Nanobody side chains at the helical face of a DUF1878 protein

The target is a DUF1878 domain-containing protein from Bacillaceae, possibly one domain of it: MKSEQLNKIIEKVVEGIYKDYPEILERFGERGKQKCFEDNEHHFRHLETALNMNNNQFFIDYALWLNNVLTSRGMKTEHLIDNFKRIDQVLLAETDFCNKESYQSMLSEAIEELYNIELI

The starting binder is a nanobody: QVQLQESGGGLVQAGGSLRVSCAASGRDFYILIMAWFRQAPGKEREFLAAMRGSGRTEYGDSVRGRFTISRDYAKNSVDLQLDGLRPEDTAVYYCAAAEVPIRASALDKYDYWGQGTQVTVSS

This is the structural model for those sequences.
């Protein structure tokens, strides 16, 4: 995957998050937006690694671990679920993104596992 | 909200095949499971098949091996291929969807339903 394509995809994801939650920009400013971008770089790096390993569980374990970290800092699991849904939706719109169906499968499975944690 | 539209129903002779399709449209939704049910006159809705966002599929016992569910990721649609049709398969075929994980056969847990498409199998 080319770095320029990835940056554009991540920009769309971050823009969507801040469009739906404008109070986050007011509260955390540009520094928070940069952190959101960096977090999404990590999401994509883990997706790519899981794909290259042919091991979807690698991404699922990352998602569950990350949720524990974020919730220990007072964030809600629904924010991580929303982030993953947006990645999936942006990838659906990309005509030239390689292996997008594999990425979408891993994202959907992670979202299901995150929902199951909230129910418990 | 989500709008579901079934298509592809019709009249077919016994032993024949038919493909029904369910398209989802709307804003601000993310569907984790789409399923097909059917309802014959005087009967309860019966679970046929489901497709989860991960690609996993589940089938009702009465249709296993005859019906095949598939998904078109680009169209955000789910199709059900009906093979080896019998007169007792005559029913209205309904599409359903949920945005949260549910048991595939849990009729009362689906958030959205289509209006149905009639499938009629003549002997």
């Amino acid at each position: 995957m080319k770095s320029e394509q990835l940056n554009k995809i991540i920009e769309k994801v971050v823009e969507g998050i801040y469009k739906d939650y404008p109070e986050i920009l007011e509260r955390f400013g540009e520094r928070g937006k940069q952190k959101c971008f960096e977090d999404n770089e990590h999401h994509f790096r883990h997706l790519e690694t899981a794909l290259n390993m042919n091991n979807n569980q690698f991404f699922i374990d990352y998602a569950l671990w990350l949720n524990n970290v974020l919730t220990s800092r007072g964030m809600k699991t629904e924010h991580l679920i929303d982030n993953f849904k947006r990645i999936d939706q942006v990838l659906l719109a990309e005509t030239d993104f390689c292996n997008k169906e594999s990425y979408q499968s891993m994202l959907s499975e992670a979202i299901e596992e995150l929902y199951n944690i909230e129910l418990i | 909200q989500v709008q579901l539209q079934e298509s592809g129903g019709g009249l077919v002779q016994a032993g024949g095949s038919l493909r029904v399709s369910c398209a989802a449209s709307g804003r601000d939704f993310y569907i984790l499971i789409m399923a097909w049910f059917r309802q014959a006159p005087g009967k309860e809705r019966e679970f046929l098949a489901a497709m989860r966002g991960s690609g996993r599929t589940e089938y009702g016992d009465s249709v296993r091996g005859r019906f095949t569910i598939s998904r078109d990721y680009a169209k955000n649609s789910v199709d059900l291929q009906l093979d080896g049709l019998r007169p007792e398969d005559t029913a209205v075929y309904y599409c359903a969807a949920a945005e949260v994980p549910i048991r595939a056969s849990a009729l009362d847990k689906y958030d959205y339903w289509g209006q149905g498409t009639q499938v009629t199998v003549s002997s």

Residues are numbered sequentially along each chain, not by an antibody scheme. The target site is helical and includes Lys85, Asp88, Gln89, Leu92, Glu101, Ser105, Ser108, Glu109, Ile111, Glu112, Tyr115 and Asn116. The nanobody meets it with its binding loops, CDR1, CDR2 and CDR3, and with framework Tyr73. All structures and binding effects here are computed estimates, which only experiments could confirm.

Problem: What does the swap Y30L do in the binder's CDR1?

Solution: Predicted affinity is lower. Tyr30 packs against the target's Lys85, Asp88 and Ile111 and hydrogen bonds to Asp88 and Ser108. With leucine, the binder has no reliable modelled placement. Leucine is hydrophobic but lacks the ring and hydroxyl, which probably suit this partly polar patch.

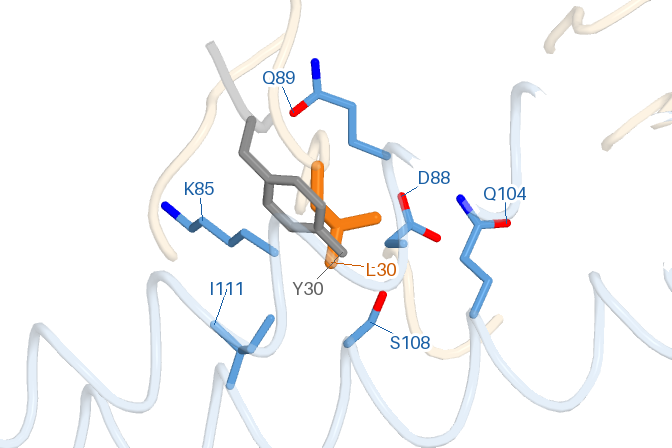
Y30L near the target's Lys85, Asp88, Ser108 and Ile111, with the old side chain gray, the new one orange and target residues blue. Only one of the repeated predictions is pictured each time, with dashes for its possible hydrogen bonds; only those that persist from model to model count as bonds in the text.

Problem: How does the starting design respond to P101L in CDR3?

Solution: Predicted affinity is much lower. The binder's Pro101 rests against the target's Glu112 and Tyr115, while the leucine variant cannot be placed with confidence. Proline restricts the backbone, so it may help hold the loop's shape in this particular sequence.

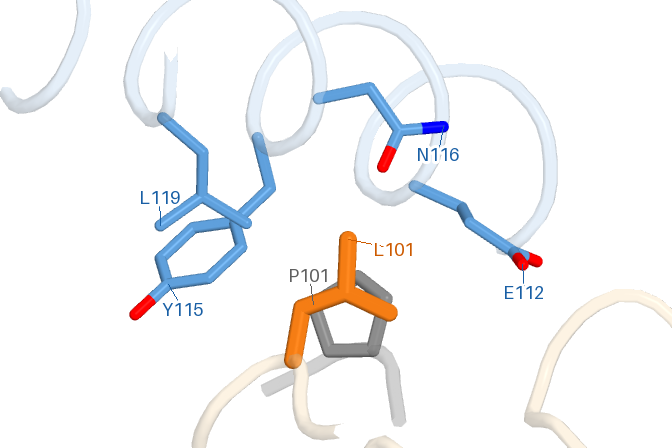
P101L beside the target's Glu112, Tyr115 and Asn116.

Problem: What if P101L comes with R52E and G53D in CDR2?

Solution: This trial also gives far lower predicted affinity, and the binding position is uncertain. The binder's Arg52 and Gly53 only graze the target, both near Glu112. Acids there could be repelled, but P101L alone already causes a large drop, so their effect is unclear.

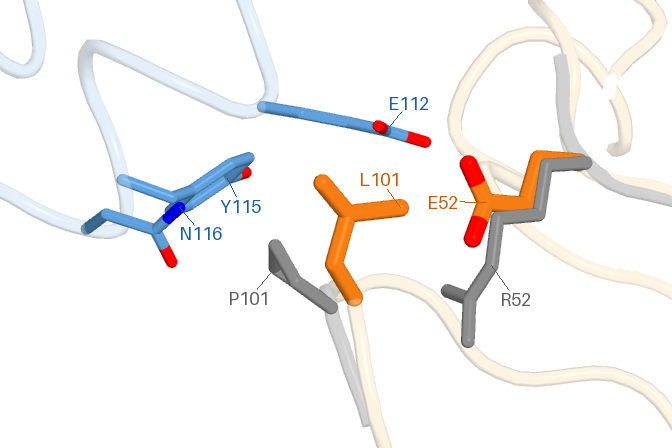
P101L and R52E laid onto the earlier design's pose, near the target's Glu112 and Tyr115.

Problem: What happens with G53H alone?

Solution: Predicted affinity is higher, making this the best design so far. The binder's Gly53 only brushes the target's Ser105, Ser108 and Glu112, whereas histidine packs on Ser108 and hydrogen bonds to Asp88. The binder's Ser54 gains a backbone hydrogen bond to Ser108, as Tyr30 loses its bond to that serine. A polar ring seems to make good use of the space glycine leaves.

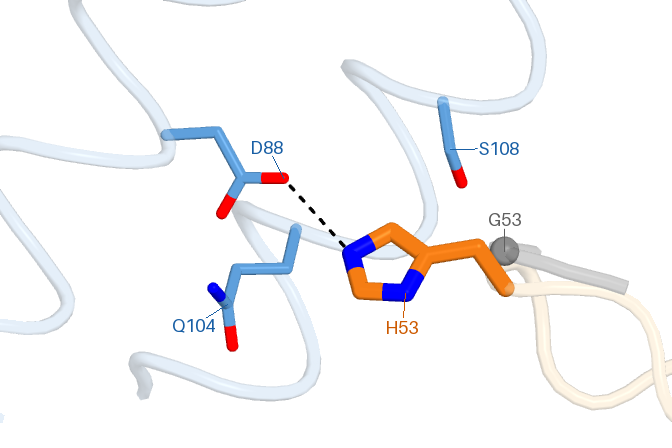
G53H with the target's Asp88, Gln104 and Ser108.

Problem: How does the His53 design fare with M34R in CDR1, H53G in CDR2 and P101L in CDR3?

Solution: The combination has higher predicted affinity and becomes the best design so far, carrying Arg34 and Leu101 with Gly53 restored. The histidine's contacts disappear, and Leu101 packs on the target's Tyr115 without proline's contact to Glu112. In CDR1, Phe29 now packs on the target's Leu92 and Leu32 on its Ser108. The binder's Tyr30 regains its hydrogen bond to Ser108 but loses the bond to Asp88 and a contact with Gln89, while Ser54 loses its bond to Ser108.

This sequence differs from the lone P101L variant only by M34R, so arginine makes the difference when Leu101 is present. Neither Met34 nor Arg34 steadily touches the target, which suggests an indirect effect, perhaps on how the loops sit.

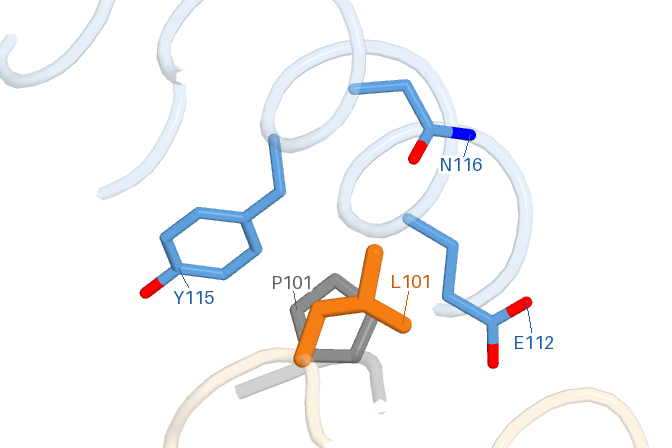
P101L next to the target's Glu112, Tyr115 and Asn116.

Problem: What is the effect of Y30I on this design?

Solution: Predicted affinity ends up much lower. The binder's Tyr30 packs on the target's Lys85, Asp88 and Ile111 and hydrogen bonds to Ser108, but isoleucine yields no dependable model of the complex. Together with Y30L, this suggests that an aliphatic side chain cannot replace tyrosine's flat ring and polar tip.

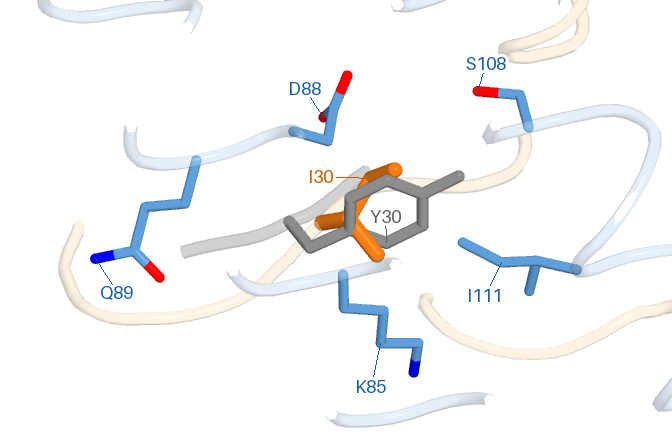
Y30I among the target's Lys85, Asp88, Ser108 and Ile111.

Problem: What follows from G53N and S54G in CDR2 with L101G in CDR3?

Solution: Far lower affinity is predicted, with no convincing placement. Previously the binder's Gly53 sits lightly against the target, Ser54 packs on Glu109 and makes a backbone hydrogen bond to Ser105, and Leu101 packs on Tyr115. The new glycines remove packing surface and may loosen both loops, though no single swap can be blamed.

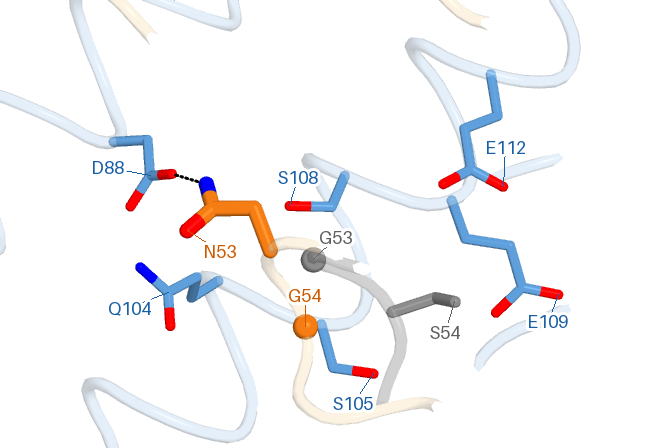
S54G and G53N near the target's Ser105, Ser108, Glu109 and Glu112.

Problem: How do D28N and F29S in CDR1 perform alongside G53P?

Solution: Predicted affinity is again much lower, and the model leaves the binder's position unresolved. The binder's Asp28 only skims the target's Gln89, but Phe29 packs on Leu92, a hydrophobic contact that serine is poorly suited to make. Proline may also distort CDR2 where glycine lies close to the target. These possibilities cannot be separated here.

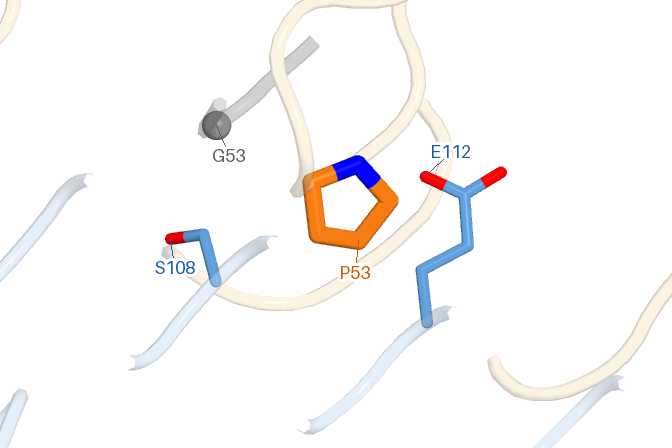
G53P beside the target's Ser108 and Glu112.

Problem: What does L101W do in CDR3?

Solution: It leaves predicted affinity lower. The binder's Leu101 packs on the target's Tyr115, and tryptophan keeps that contact while also reaching Glu112. Extra contact evidently need not help, and the bulky ring may fit less comfortably beside the acid.

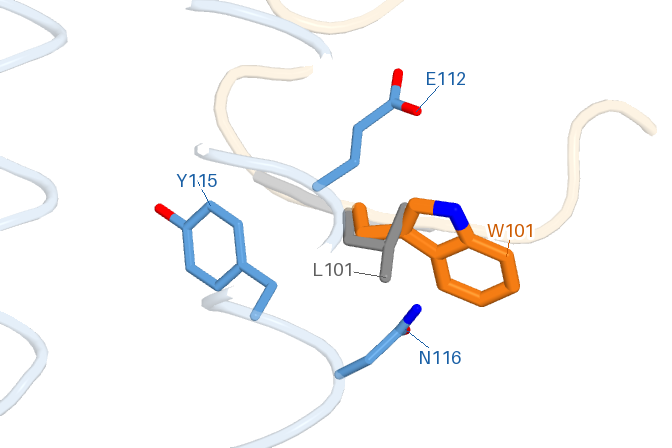
L101W with the target's Glu112, Tyr115 and Asn116.

Problem: How does the binder take the aromatic swaps R27Y and F29Y in CDR1 and V100F in CDR3?

Solution: Predicted affinity is essentially unchanged, and the swaps are not kept. The binder's position 27 has no lasting target contact with either residue. Tyr29 packs on the target's Leu92 as phenylalanine does, and Phe100 on its Tyr115 as valine does. The same partners stay covered, which may explain why the set is tolerated.

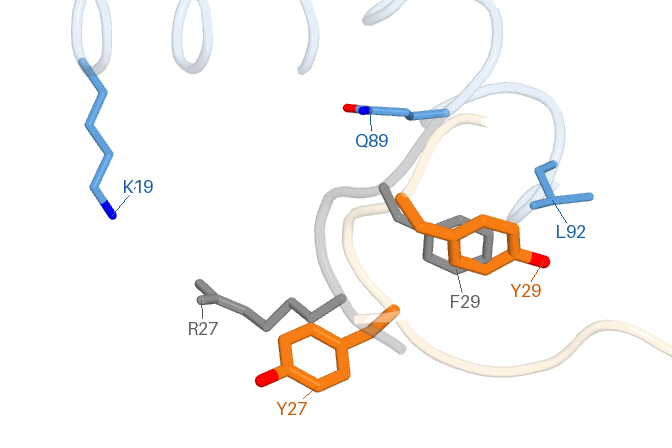
F29Y and R27Y with the target's Lys19, Gln89 and Leu92.

Problem: What about R27G on its own?

Solution: Predicted affinity is far lower. Neither arginine nor glycine at this binder position holds a target contact, yet nearby Phe29 loses its packing on the target's Leu92. Since tyrosine is tolerated in the previous trial, the likelier cause is glycine's flexibility unsettling CDR1, rather than the lost charge.

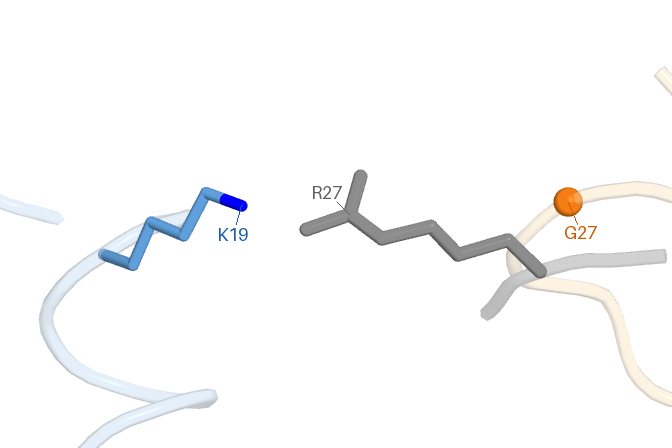
R27G shown with the target's Lys19.

Problem: What comes of E99D in CDR3?

Solution: The shorter acid gives higher predicted affinity, and Asp99 joins Arg34 and Leu101 in the best design so far. Glutamate and aspartate both make a backbone hydrogen bond to the target's Lys85, so the contacts do not explain the gain.

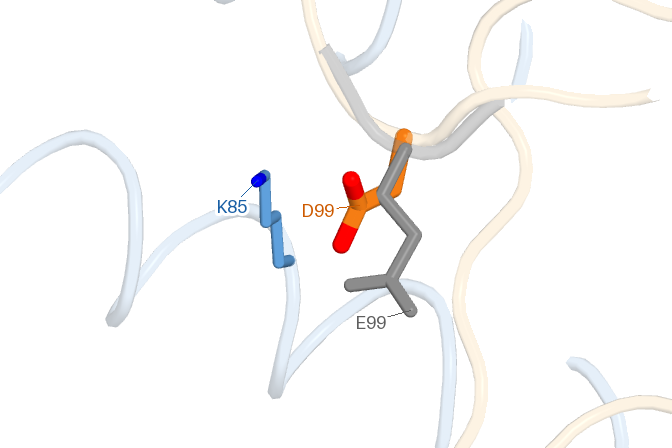
E99D next to the target's Lys85.

Problem: How does this design fare with S54D and R56A in CDR2 and D99Y in CDR3?

Solution: Its predicted affinity is much lower, and the binder adopts a different pose. Ser54's contacts with the target's Ser105 and Glu109 are lost, as is the salt bridge from the binder's Arg56 to Glu112. Asp54 instead forms a salt bridge with the target's Lys76 and a backbone hydrogen bond to Glu78, whose like charge lies close by. Ala56 only grazes Lys76, while Tyr99 keeps the backbone bond to Lys85 and packs on Lys85 and Gln89. A more negative CDR2 plausibly suits the original acidic patch poorly, but the swaps act together.

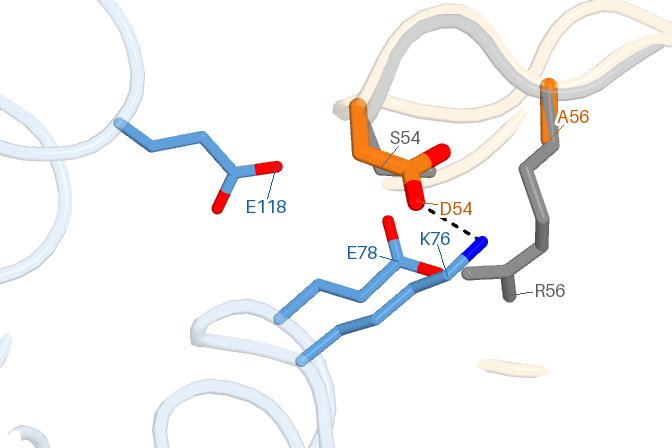
S54D and R56A near the target's Lys76, Glu78 and Glu118, with the old binder laid onto the new pose.

Problem: What happens when S54Q is the only swap?

Solution: Here too predicted affinity is far lower and the pose changes. The binder's Gln54 packs on the target's Glu118, and serine's contacts with Ser105 and Glu109 are gone. The longer side chain may not fit where the backbone approaches the helix closely enough to hydrogen bond.

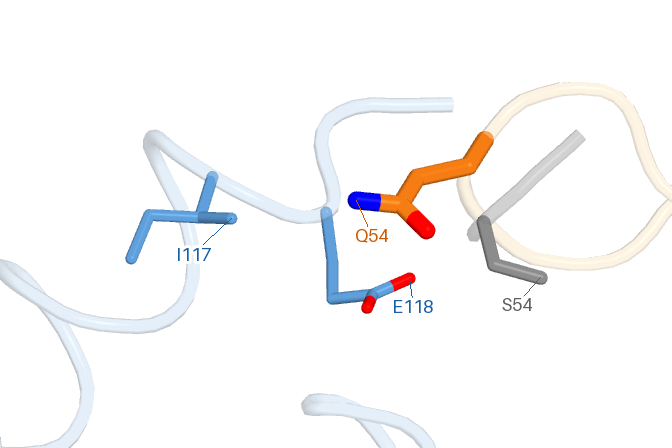
S54Q near the target's Ile117 and Glu118, with the old binder laid onto the new pose.

Problem: What is the result of L32N in CDR1?

Solution: The swap brings much lower predicted affinity. The binder's Leu32 packs against the target's Ser108, Ile111, Glu112 and Tyr115, whereas asparagine makes only glancing contact with Ile111, Glu112 and Tyr115. The binder's Ser54 gains a backbone hydrogen bond to Glu112, which does not compensate. A polar amide is probably a poor partner for the nonpolar surfaces of Ile111 and Tyr115.

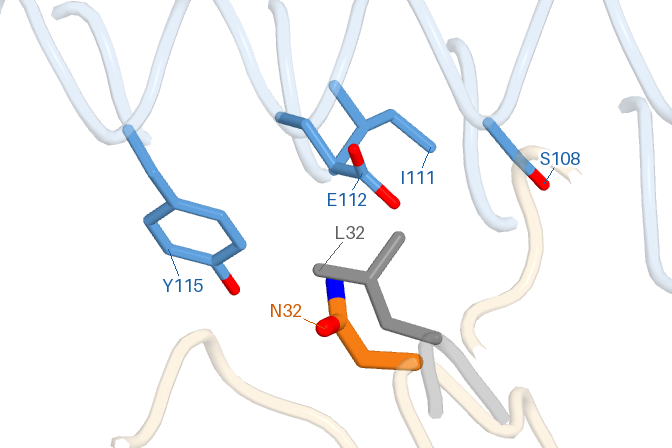
L32N among the target's Ser108, Ile111, Glu112 and Tyr115.

Problem: What do L32E, R56F and V100T do together, across all three loops?

Solution: They make predicted affinity far lower and leave no trustworthy pose. Glutamate replaces the binder's well-packed Leu32 close to the target's acidic Glu112. Phenylalanine cannot form Arg56's salt bridge to that residue, and threonine adds polarity where Val100 packs on the target's Tyr115. Any of these could contribute.

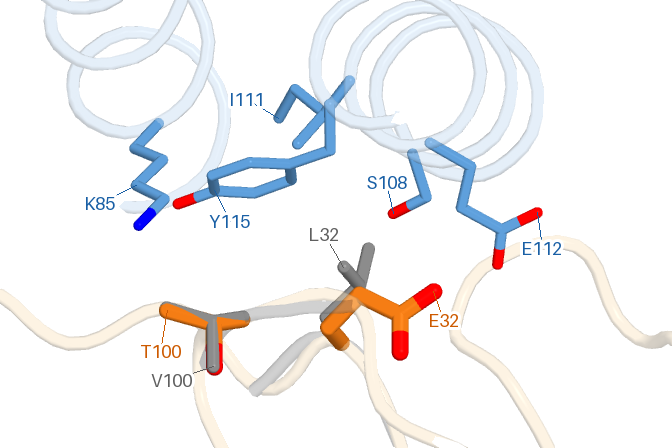
L32E and V100T laid onto the earlier design's pose, near the target's Ile111, Glu112 and Tyr115.

Problem: How does L101F in CDR3 compare with the best design so far?

Solution: Predicted affinity is lower with phenylalanine. In the Asp99 design, the binder's Leu101 packs on the target's Tyr115 and Asn116. Phenylalanine keeps Tyr115 but trades Asn116 for Glu112. As with tryptophan, a rigid ring seems to fit this spot less well than leucine.

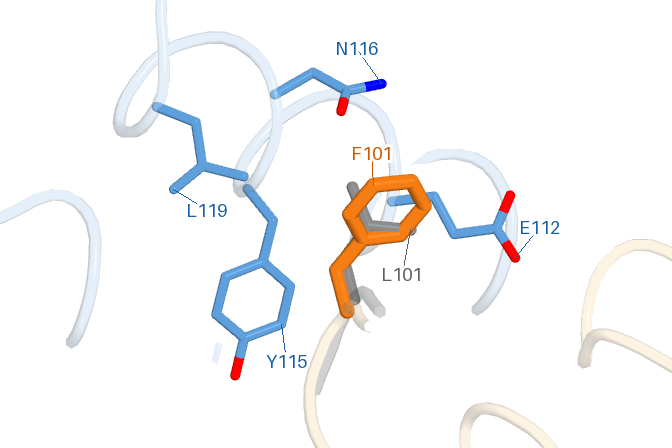
L101F beside the target's Glu112, Tyr115 and Asn116.

The best design overall carries M34R, E99D and P101L, and has a confidently modelled interface and much higher predicted affinity than the start: QVQLQESGGGLVQAGGSLRVSCAASGRDFYILIRAWFRQAPGKEREFLAAMRGSGRTEYGDSVRGRFTISRDYAKNSVDLQLDGLRPEDTAVYYCAAADVLIRASALDKYDYWGQGTQVTVSS

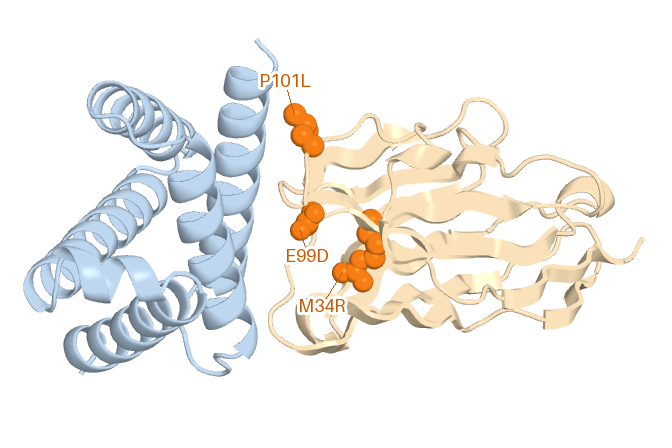
The whole final complex, with the target pale blue, the binder pale orange and side chains that differ from the start as orange spheres.

Against this target, the predictions favor a binder with tyrosine at position 30, packing on the target's Lys85, Asp88 and Ile111 and hydrogen bonding to Ser108, and hydrophobic Leu32 against its Ile111 and Tyr115. An aromatic residue at binder position 29 covers the target's Leu92. In CDR2, the favored design keeps small Ser54 by the target's Ser105 and Glu109, and Arg52 and Arg56 facing its Glu112. Position 53 takes glycine, though histidine helps in the starting sequence. In CDR3, the predictions prefer aspartate to glutamate at 99, by the target's Lys85, and nonpolar residues at 100 and 101 against its Tyr115, with Leu101 favored only in the company of Arg34.

The predictions argue against leucine or isoleucine at binder position 30, polar residues at 32, glutamine at 54, aromatic rings at 101 and glycine at 27. Added acids in CDR2 also look unfavorable, although they appear only in combined swaps.